User: The target is a response regulatory domain-containing protein from unclassified Candidatus Omnitrophota, and the binder is a nanobody. How does the starting design sit?

Target: MSRKSVLVVDDDEGLLKTIKPVLLINGYSVLTATTGEKGIQIAKRQKPDLIVLDVILPGIKGRQVCQKLKEDSTTHTIPVIFLTAKDSPDDVKAELAAGAISHITKPFTNQKLLDEVKKALGS

Starting design: QVQLQESGGGLVQAGGSLRLSCAASGSDVRSSTITWYRQAPGKQREWVATMDLHGKTYYASSVEGRFTLSRDNAKNTVYLQMNSLKPEDTAVYYCNLMNYRGDYWGQGTQVTVSS

The predicted pose of the binder on its target:
């Protein structure tokens, strides 16, 4: 059985260093990107099972990344979870309207991250 | 295979109510994000409402307070209760189911609200 793969796109390298081991020890393979553009390239090449995507990124922003992924026939079926410091109803509505399956508000616990990843992957 | 069947559309006078159903087979609505969209003739598809993976509901401002999502887990069905309908609610309503397997659409159901 192959492991489910998770792509994490966030420009915060410290956060990536925290998240990656948590996902690895819990049975996922993990890909990372620090820009939206790189995240899209990896999603097209590697076809991860799930993308965890920061809303705030240098260059193209997370909502634009999600829109591009949903418009592309090779990536549109990959579920996207947003990571966001903003949880106002308008922000959450915009994320859902962009095609995200769910969101996680920063700061978050390891358990909150793992629970949301499991739900998005149907486990 | 995942299949979605919308139903419950029809003709109703302004101020009336309809309940749309989105019955899913091949996938569990409890593990999916369910979204209703609508599309009026000559217009772009518009987001209406979403039930997320946790069962929490979100509504477009144009329908908030009038439309309510609910779920019947035993029937694997999501409902959109539409109250206080207005002529501008006239559209084809589409159910979308998104989960780890993919992104699935129903055929749409027509809602027509006469003045």
């Amino acid at each position: 059985m192959s492991r489910k793969s998770v792509l994490v796109v966030d420009d915060d390298e410290g956060l990536l260093k925290t998240i990656k081991p948590v996902l690895l020890i819990n049975g996922y393979s993990v890909l990372t990107a620090t820009t939206g553009e790189k995240g899209i390239q990896i999603a097209k090449r590697q076809k991860p099972d799930l993308i965890v995507l920061d809303v705030i990124l240098p260059g193209i922003k997370g909502r634009q990344v999600c829109q591009k992924l949903k418009e592309d026939s090779t990536t549109h079926t990959i579920p996207v979870i947003f990571l966001t410091a903003k949880d106002s109803p308008d922000d959450v509505k915009a994320e859902l309207a962009a095609g995200a399956i769910s969101h996680i508000t920063k700061p978050f616990t390891n358990q909150k991250l793992l629970d949301e990843v499991k739900k998005a992957l149907g486990s | 295979q995942v299949q979605l069947q919308e139903s419950g559309g029809g003709l109703v006078q302004a101020g009336g109510s309809l309940r749309l159903s989105c019955a899913a087979s091949g996938s569990d609505v409890r593990s999916s994000t369910i979204t209703w969209y609508r599309q009026a003739p000559g217009k772009q598809r518009e987001w209406v409402a979403t039930m997320d993976l946790h069962g929490k509901t979100y509504y477009a401002s144009s329908v908030e307070g009038r439309f309510t999502l609910s779920r019947d887990n035993a029937k694997n069905t999501v409902y959109l209760q539409m109250n206080s309908l207005k002529p501008e609610d006239t559209a084809v309503y589409y159910c979308n189911l998104m989960n780890y397997r993919g992104d699935y659409w129903g055929q749409g159901t027509q809602v027509t609200v006469s003045s």

Reply: All structures and binding effects here are computed, not measured. Numbering is sequential along each chain.

The binder's Trp47, Thr50 and Tyr58 cover a target helix carrying Val92, Lys93, Leu96 and Ala97. Target Lys93 also forms a salt bridge with framework Glu64 and a hydrogen bond with the binder's Tyr59 backbone. In CDR2, Leu53 and His54 reach a second target helix at Glu116 and Lys119. The binder's Thr33, Leu53 and Met98 gather around target Ile101, while its Tyr100 lies against target Leu121 and Gly122.

User: With that as the baseline, what does Tyr58Thr do?

Reply: Predicted affinity decreases. This CDR2 tyrosine rests on target Val92, Lys93 and Leu96, a surface threonine is probably too short to cover. The variant has no reliable pose, so its contacts are unknown.

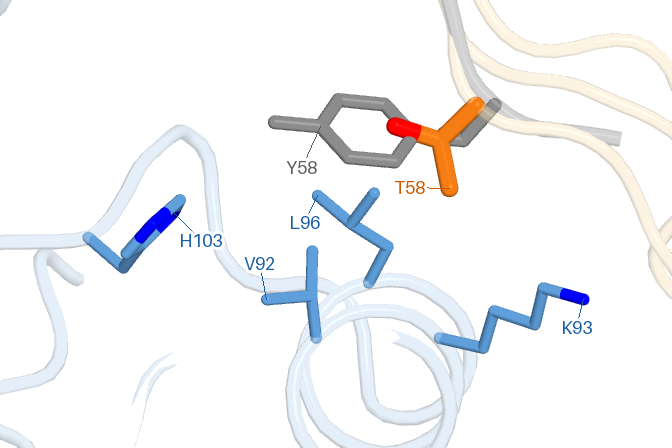
Tyr58Thr near target Val92, Lys93 and Leu96, with the old side chain gray, the new one orange and target residues blue. Each close-up shows one of several predicted models, with close polar atoms joined by dashes; a bond that most other predictions lack is treated as absent in the text.

User: And Leu53Gly/Tyr58Arg?

Reply: The pair is expected to reduce affinity, and its placement is uncertain. Glycine removes the side chain touching target Ile101 and Lys119, while arginine puts a positive charge near target Lys93. Either could be responsible.

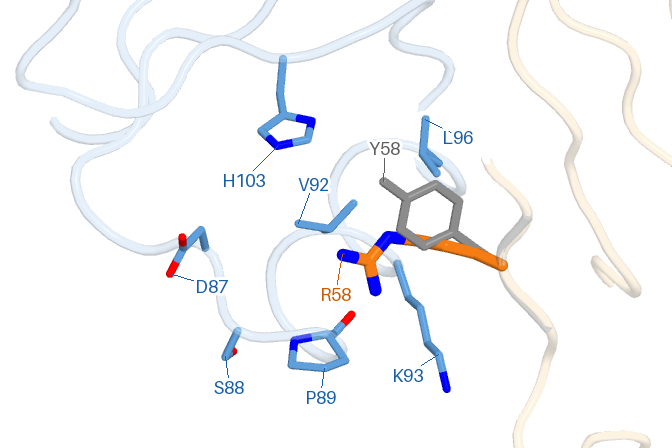
Tyr58Arg, laid onto the baseline pose, near target Val92, Lys93 and Leu96.

User: What about His54Phe?

Reply: Predicted affinity falls. Histidine hydrogen-bonds to target Glu116 and leans on Lys119. Phenylalanine keeps a ring but cannot make that bond, a plausible cause, though no dependable pose emerges.

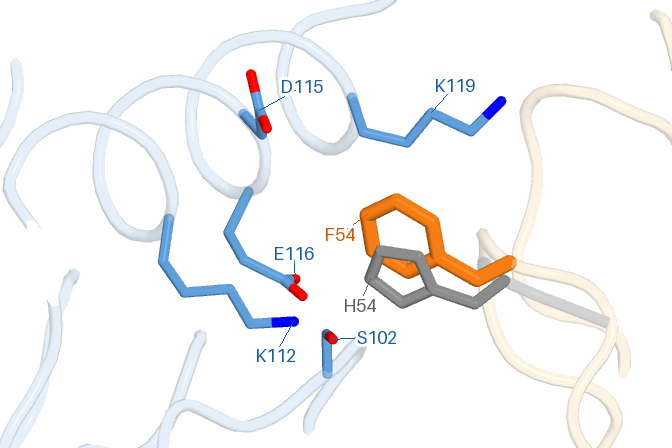
His54Phe near target Glu116 and Lys119.

User: How does Met98Ser fare in CDR3?

Reply: It is expected to reduce affinity. Methionine reaches target Gly99 and Ile101, and serine may fall short of them. The variant's position is unresolved.

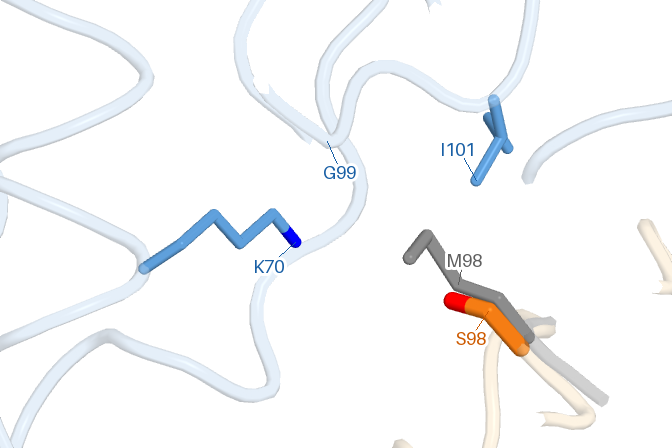
Met98Ser near target Lys70, Gly99 and Ile101.

User: What follows from Thr33Asp/Leu53Ile?

Reply: Predicted affinity decreases, with no trustworthy pose. Thr33 in CDR1 hydrogen-bonds to the target's Ile101 backbone. Aspartate brings a charge to that spot, and isoleucine reshapes the neighboring hydrophobic contact, but their effects cannot be separated.

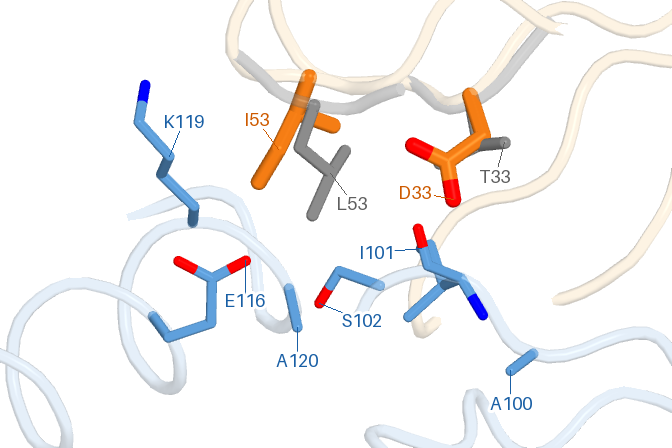
Thr33Asp/Leu53Ile, laid onto the baseline pose, near target Ile101 and Lys119.

User: What does His54Arg do?

Reply: A decrease in affinity is predicted. Arginine could in principle pair with target Glu116, but it is longer than histidine and may be repelled by target Lys119. The model cannot place this variant with confidence.

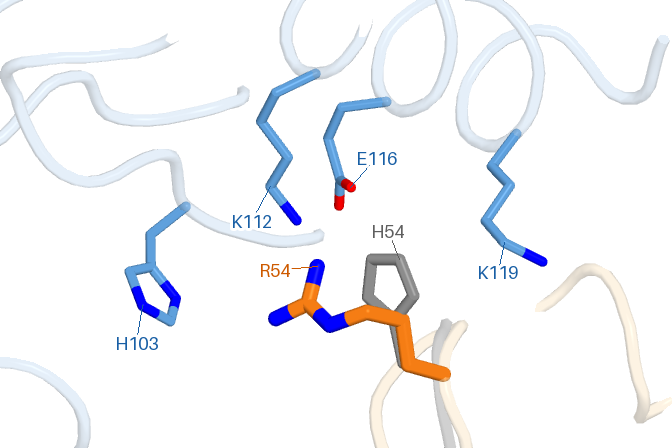
His54Arg, laid onto the baseline pose, near target Lys112, Glu116 and Lys119.

User: And Tyr58Gln/Tyr59Ala?

Reply: Together they are expected to reduce affinity, and the pose is unclear. Tyr59 bonds to target Lys93 through its backbone, which alanine retains. Losing the Tyr58 ring over target Val92 and Leu96 is therefore a likely cause, though this step does not isolate it.

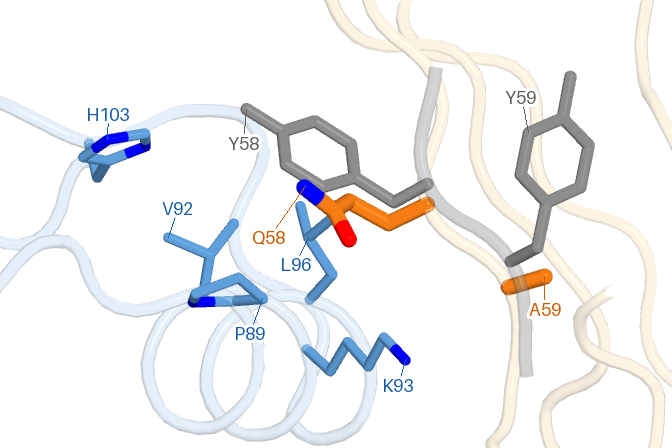
Tyr58Gln/Tyr59Ala near target Val92, Lys93 and Leu96.

User: What happens with His54Phe/Asp103Glu?

Reply: Predicted affinity drops, again without a settled pose. Asp103 in CDR3 only grazes target Thr77. Since His54Phe already lowers the prediction alone, this step says little about glutamate.

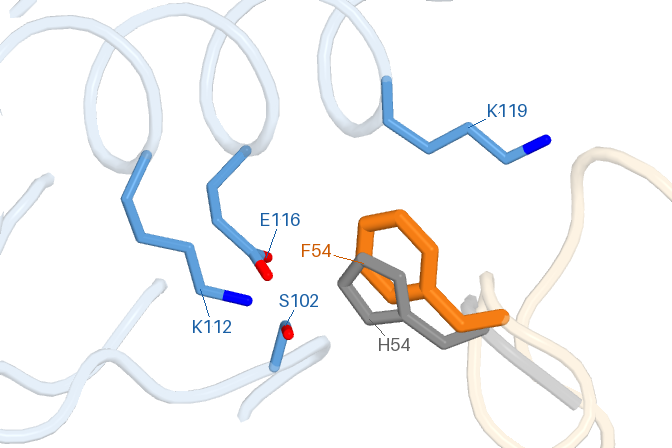
His54Phe near target Lys112, Glu116 and Lys119.

User: What about His54Gly?

Reply: This is expected to reduce affinity. The variant's placement is doubtful, but glycine has no side chain to bond with target Glu116 or rest against Lys119.

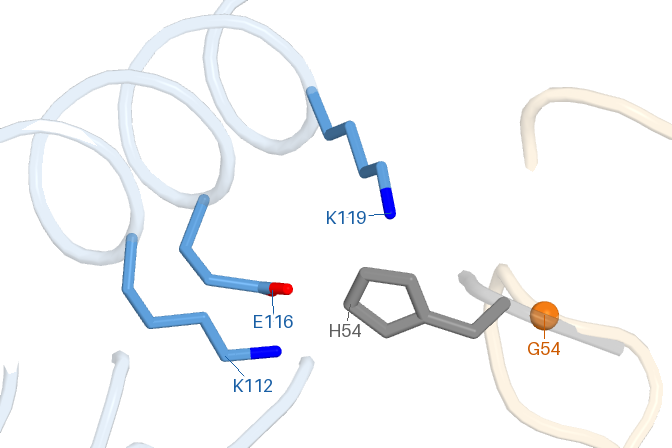
His54Gly near target Glu116 and Lys119.

User: And His54Ser?

Reply: Predicted affinity decreases, with no convincing pose. Serine can hydrogen-bond but may not reach target Glu116. Taken together, the replacements suggest that this site suits histidine's combination of reach, flat shape and polarity.

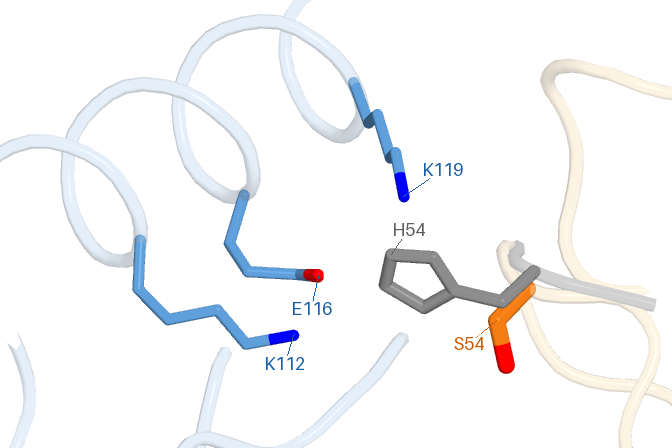
His54Ser near target Glu116 and Lys119.

User: What does Asp103Asn do?

Reply: Predicted affinity increases. Where aspartate merely brushes target Thr77, asparagine sits against His76 and Thr77 and hydrogen-bonds to the His76 backbone. Its amide can donate a hydrogen bond, which a charged aspartate cannot, and that probably explains the gain. This becomes the baseline.

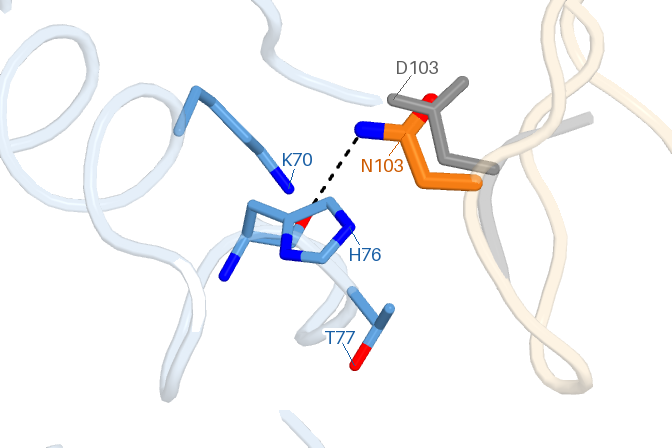
Asp103Asn near target His76 and Thr77.

User: And Asn103Tyr from there?

Reply: It is expected to reduce affinity. Tyrosine still touches target His76 and Thr77 but loses the backbone hydrogen bond, suggesting that bulk is no substitute for a well-placed donor. Asn103 stays.

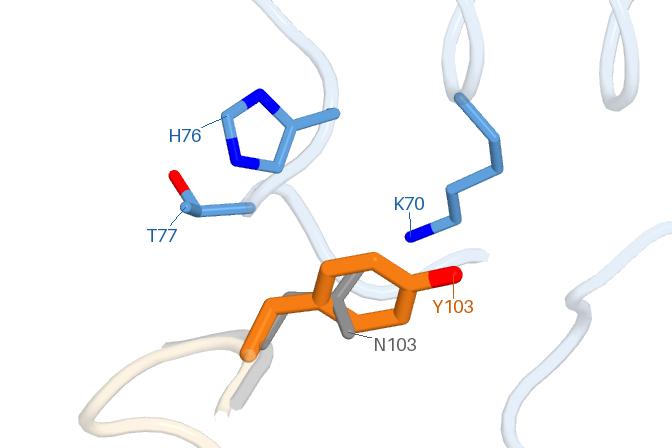
Asn103Tyr near target His76 and Thr77.

User: How about Thr33Ser/Thr57Pro?

Reply: The pair is expected to enhance affinity, and both changes enter the baseline. The contacts do not explain why. Serine stays against target Ile101 but lacks threonine's hydrogen bond to its backbone, and position 57 has no lasting target contact before or after. Proline might stiffen CDR2, but neither change can be credited alone.

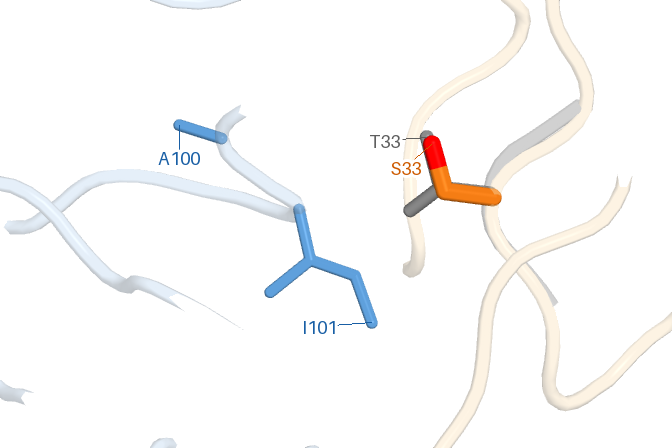
Thr33Ser near target Ala100 and Ile101.

User: What does Met98Gln do?

Reply: Predicted affinity rises. In the current baseline, methionine lies against target Lys70. Glutamine hydrogen-bonds to that lysine and to the target's Gly99 backbone, and also touches Ile101. It seems to offer the reach serine lacks, with a polar tip suited to these partners. Gln98 is carried forward.

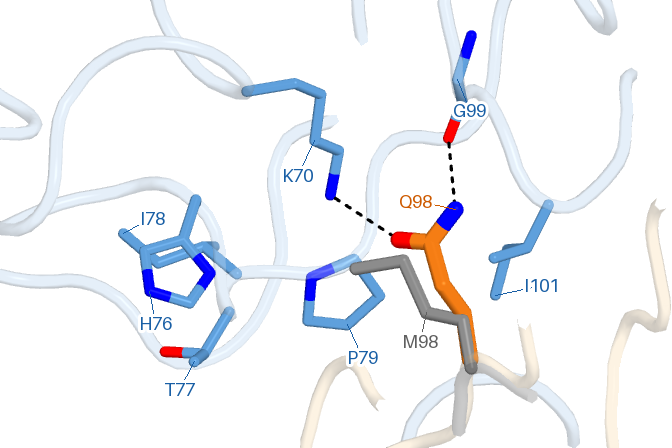
Met98Gln near target Lys70, Gly99 and Ile101.

User: And Asn103Arg?

Reply: Predicted affinity is essentially unchanged. Arginine trades the hydrogen bond to the target's His76 backbone for one to the Lys70 backbone and keeps touching Thr77, but brings its positive charge close to Lys70's. The binder's Gln98 also switches its backbone partner from target Gly99 to Thr77. Gains and losses appear to cancel, and the baseline keeps Asn103.

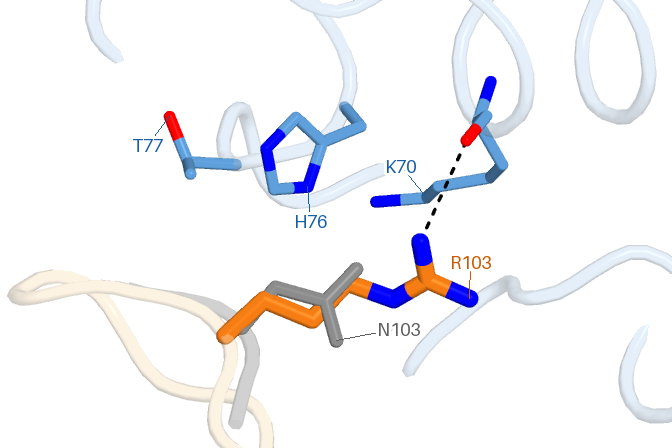
Asn103Arg near target Lys70, His76 and Thr77.

User: What about Tyr59Arg/Tyr100Arg?

Reply: Predicted affinity decreases sharply. The contacts offer little explanation: the backbone at 59 still bonds to target Lys93, and Arg100 still meets target Leu121 and Gly122. Added positive charge may suit this lysine-rich face poorly, or the rings may fit better. The baseline stands.

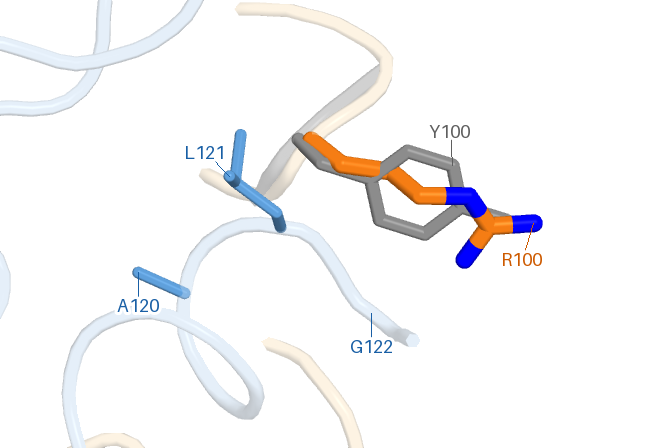
Tyr100Arg near target Leu121 and Gly122.

User: And Asp52Arg/Leu53Asp?

Reply: These are expected to reduce affinity greatly, and no credible pose remains. In the baseline, Asp52 only skims target Ile101, whereas Leu53 nestles against Ile101, Lys119 and Ala120 and shares a backbone-to-backbone hydrogen bond with Ile101. A charge in that largely nonpolar niche is probably costly, though the bulky arginine may contribute.

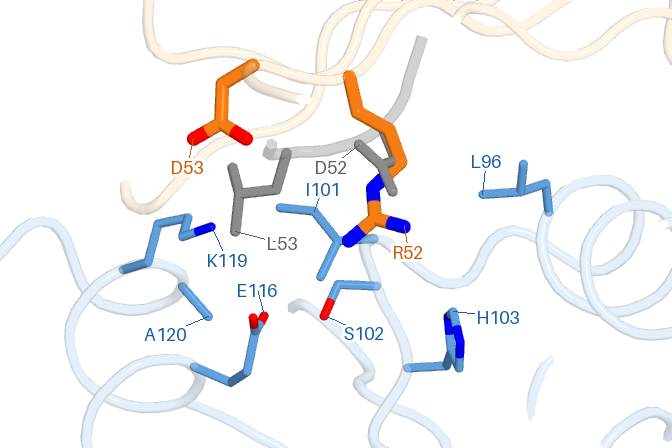
Asp52Arg/Leu53Asp near target Ile101, Lys119 and Ala120.

User: Which design is best overall?

Reply: The one carrying Thr33Ser/Thr57Pro/Met98Gln/Asp103Asn. Its predicted affinity is far higher than the starting design's, and its interface is modelled with confidence.

Final design: QVQLQESGGGLVQAGGSLRLSCAASGSDVRSSSITWYRQAPGKQREWVATMDLHGKPYYASSVEGRFTLSRDNAKNTVYLQMNSLKPEDTAVYYCNLQNYRGNYWGQGTQVTVSS

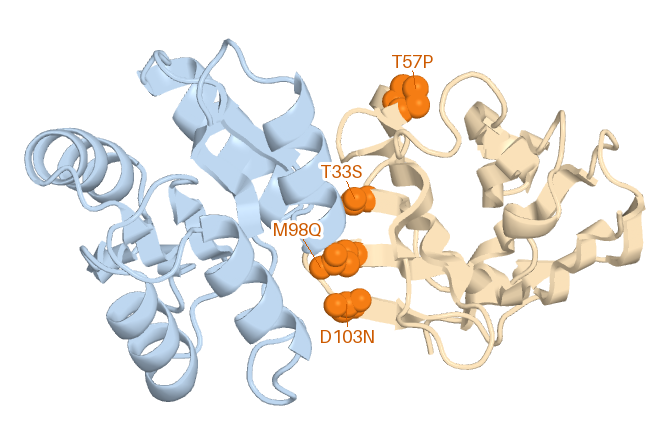
The final complex, with the target pale blue, the binder pale orange and the changed side chains as orange spheres.

User: What does this target want from a binder?

Reply: The predictions favor aromatic cover for the target's Val92 to Ala97 stretch, supplied by the binder's Trp47 and Tyr58 with Thr50 alongside, while Glu64 and the Tyr59 backbone hold target Lys93. They favor hydrophobic Leu53 against target Ile101 and Ala120, histidine at 54 for target Glu116, and Tyr100 beside target Leu121.

In CDR3, neutral amides with suitable reach do well: Gln98 for target Lys70 and the Gly99 backbone, and Asn103 for the His76 backbone. Ser33 and Pro57 are supported only as a pair.

The predictions argue against replacing His54, shortening the side chain at 58 or 98, or putting tyrosine at 103. From combined changes, and so less certainly, they also discourage a charge at 53 and extra arginines along this lysine-rich face, although arginine is tolerated at 103.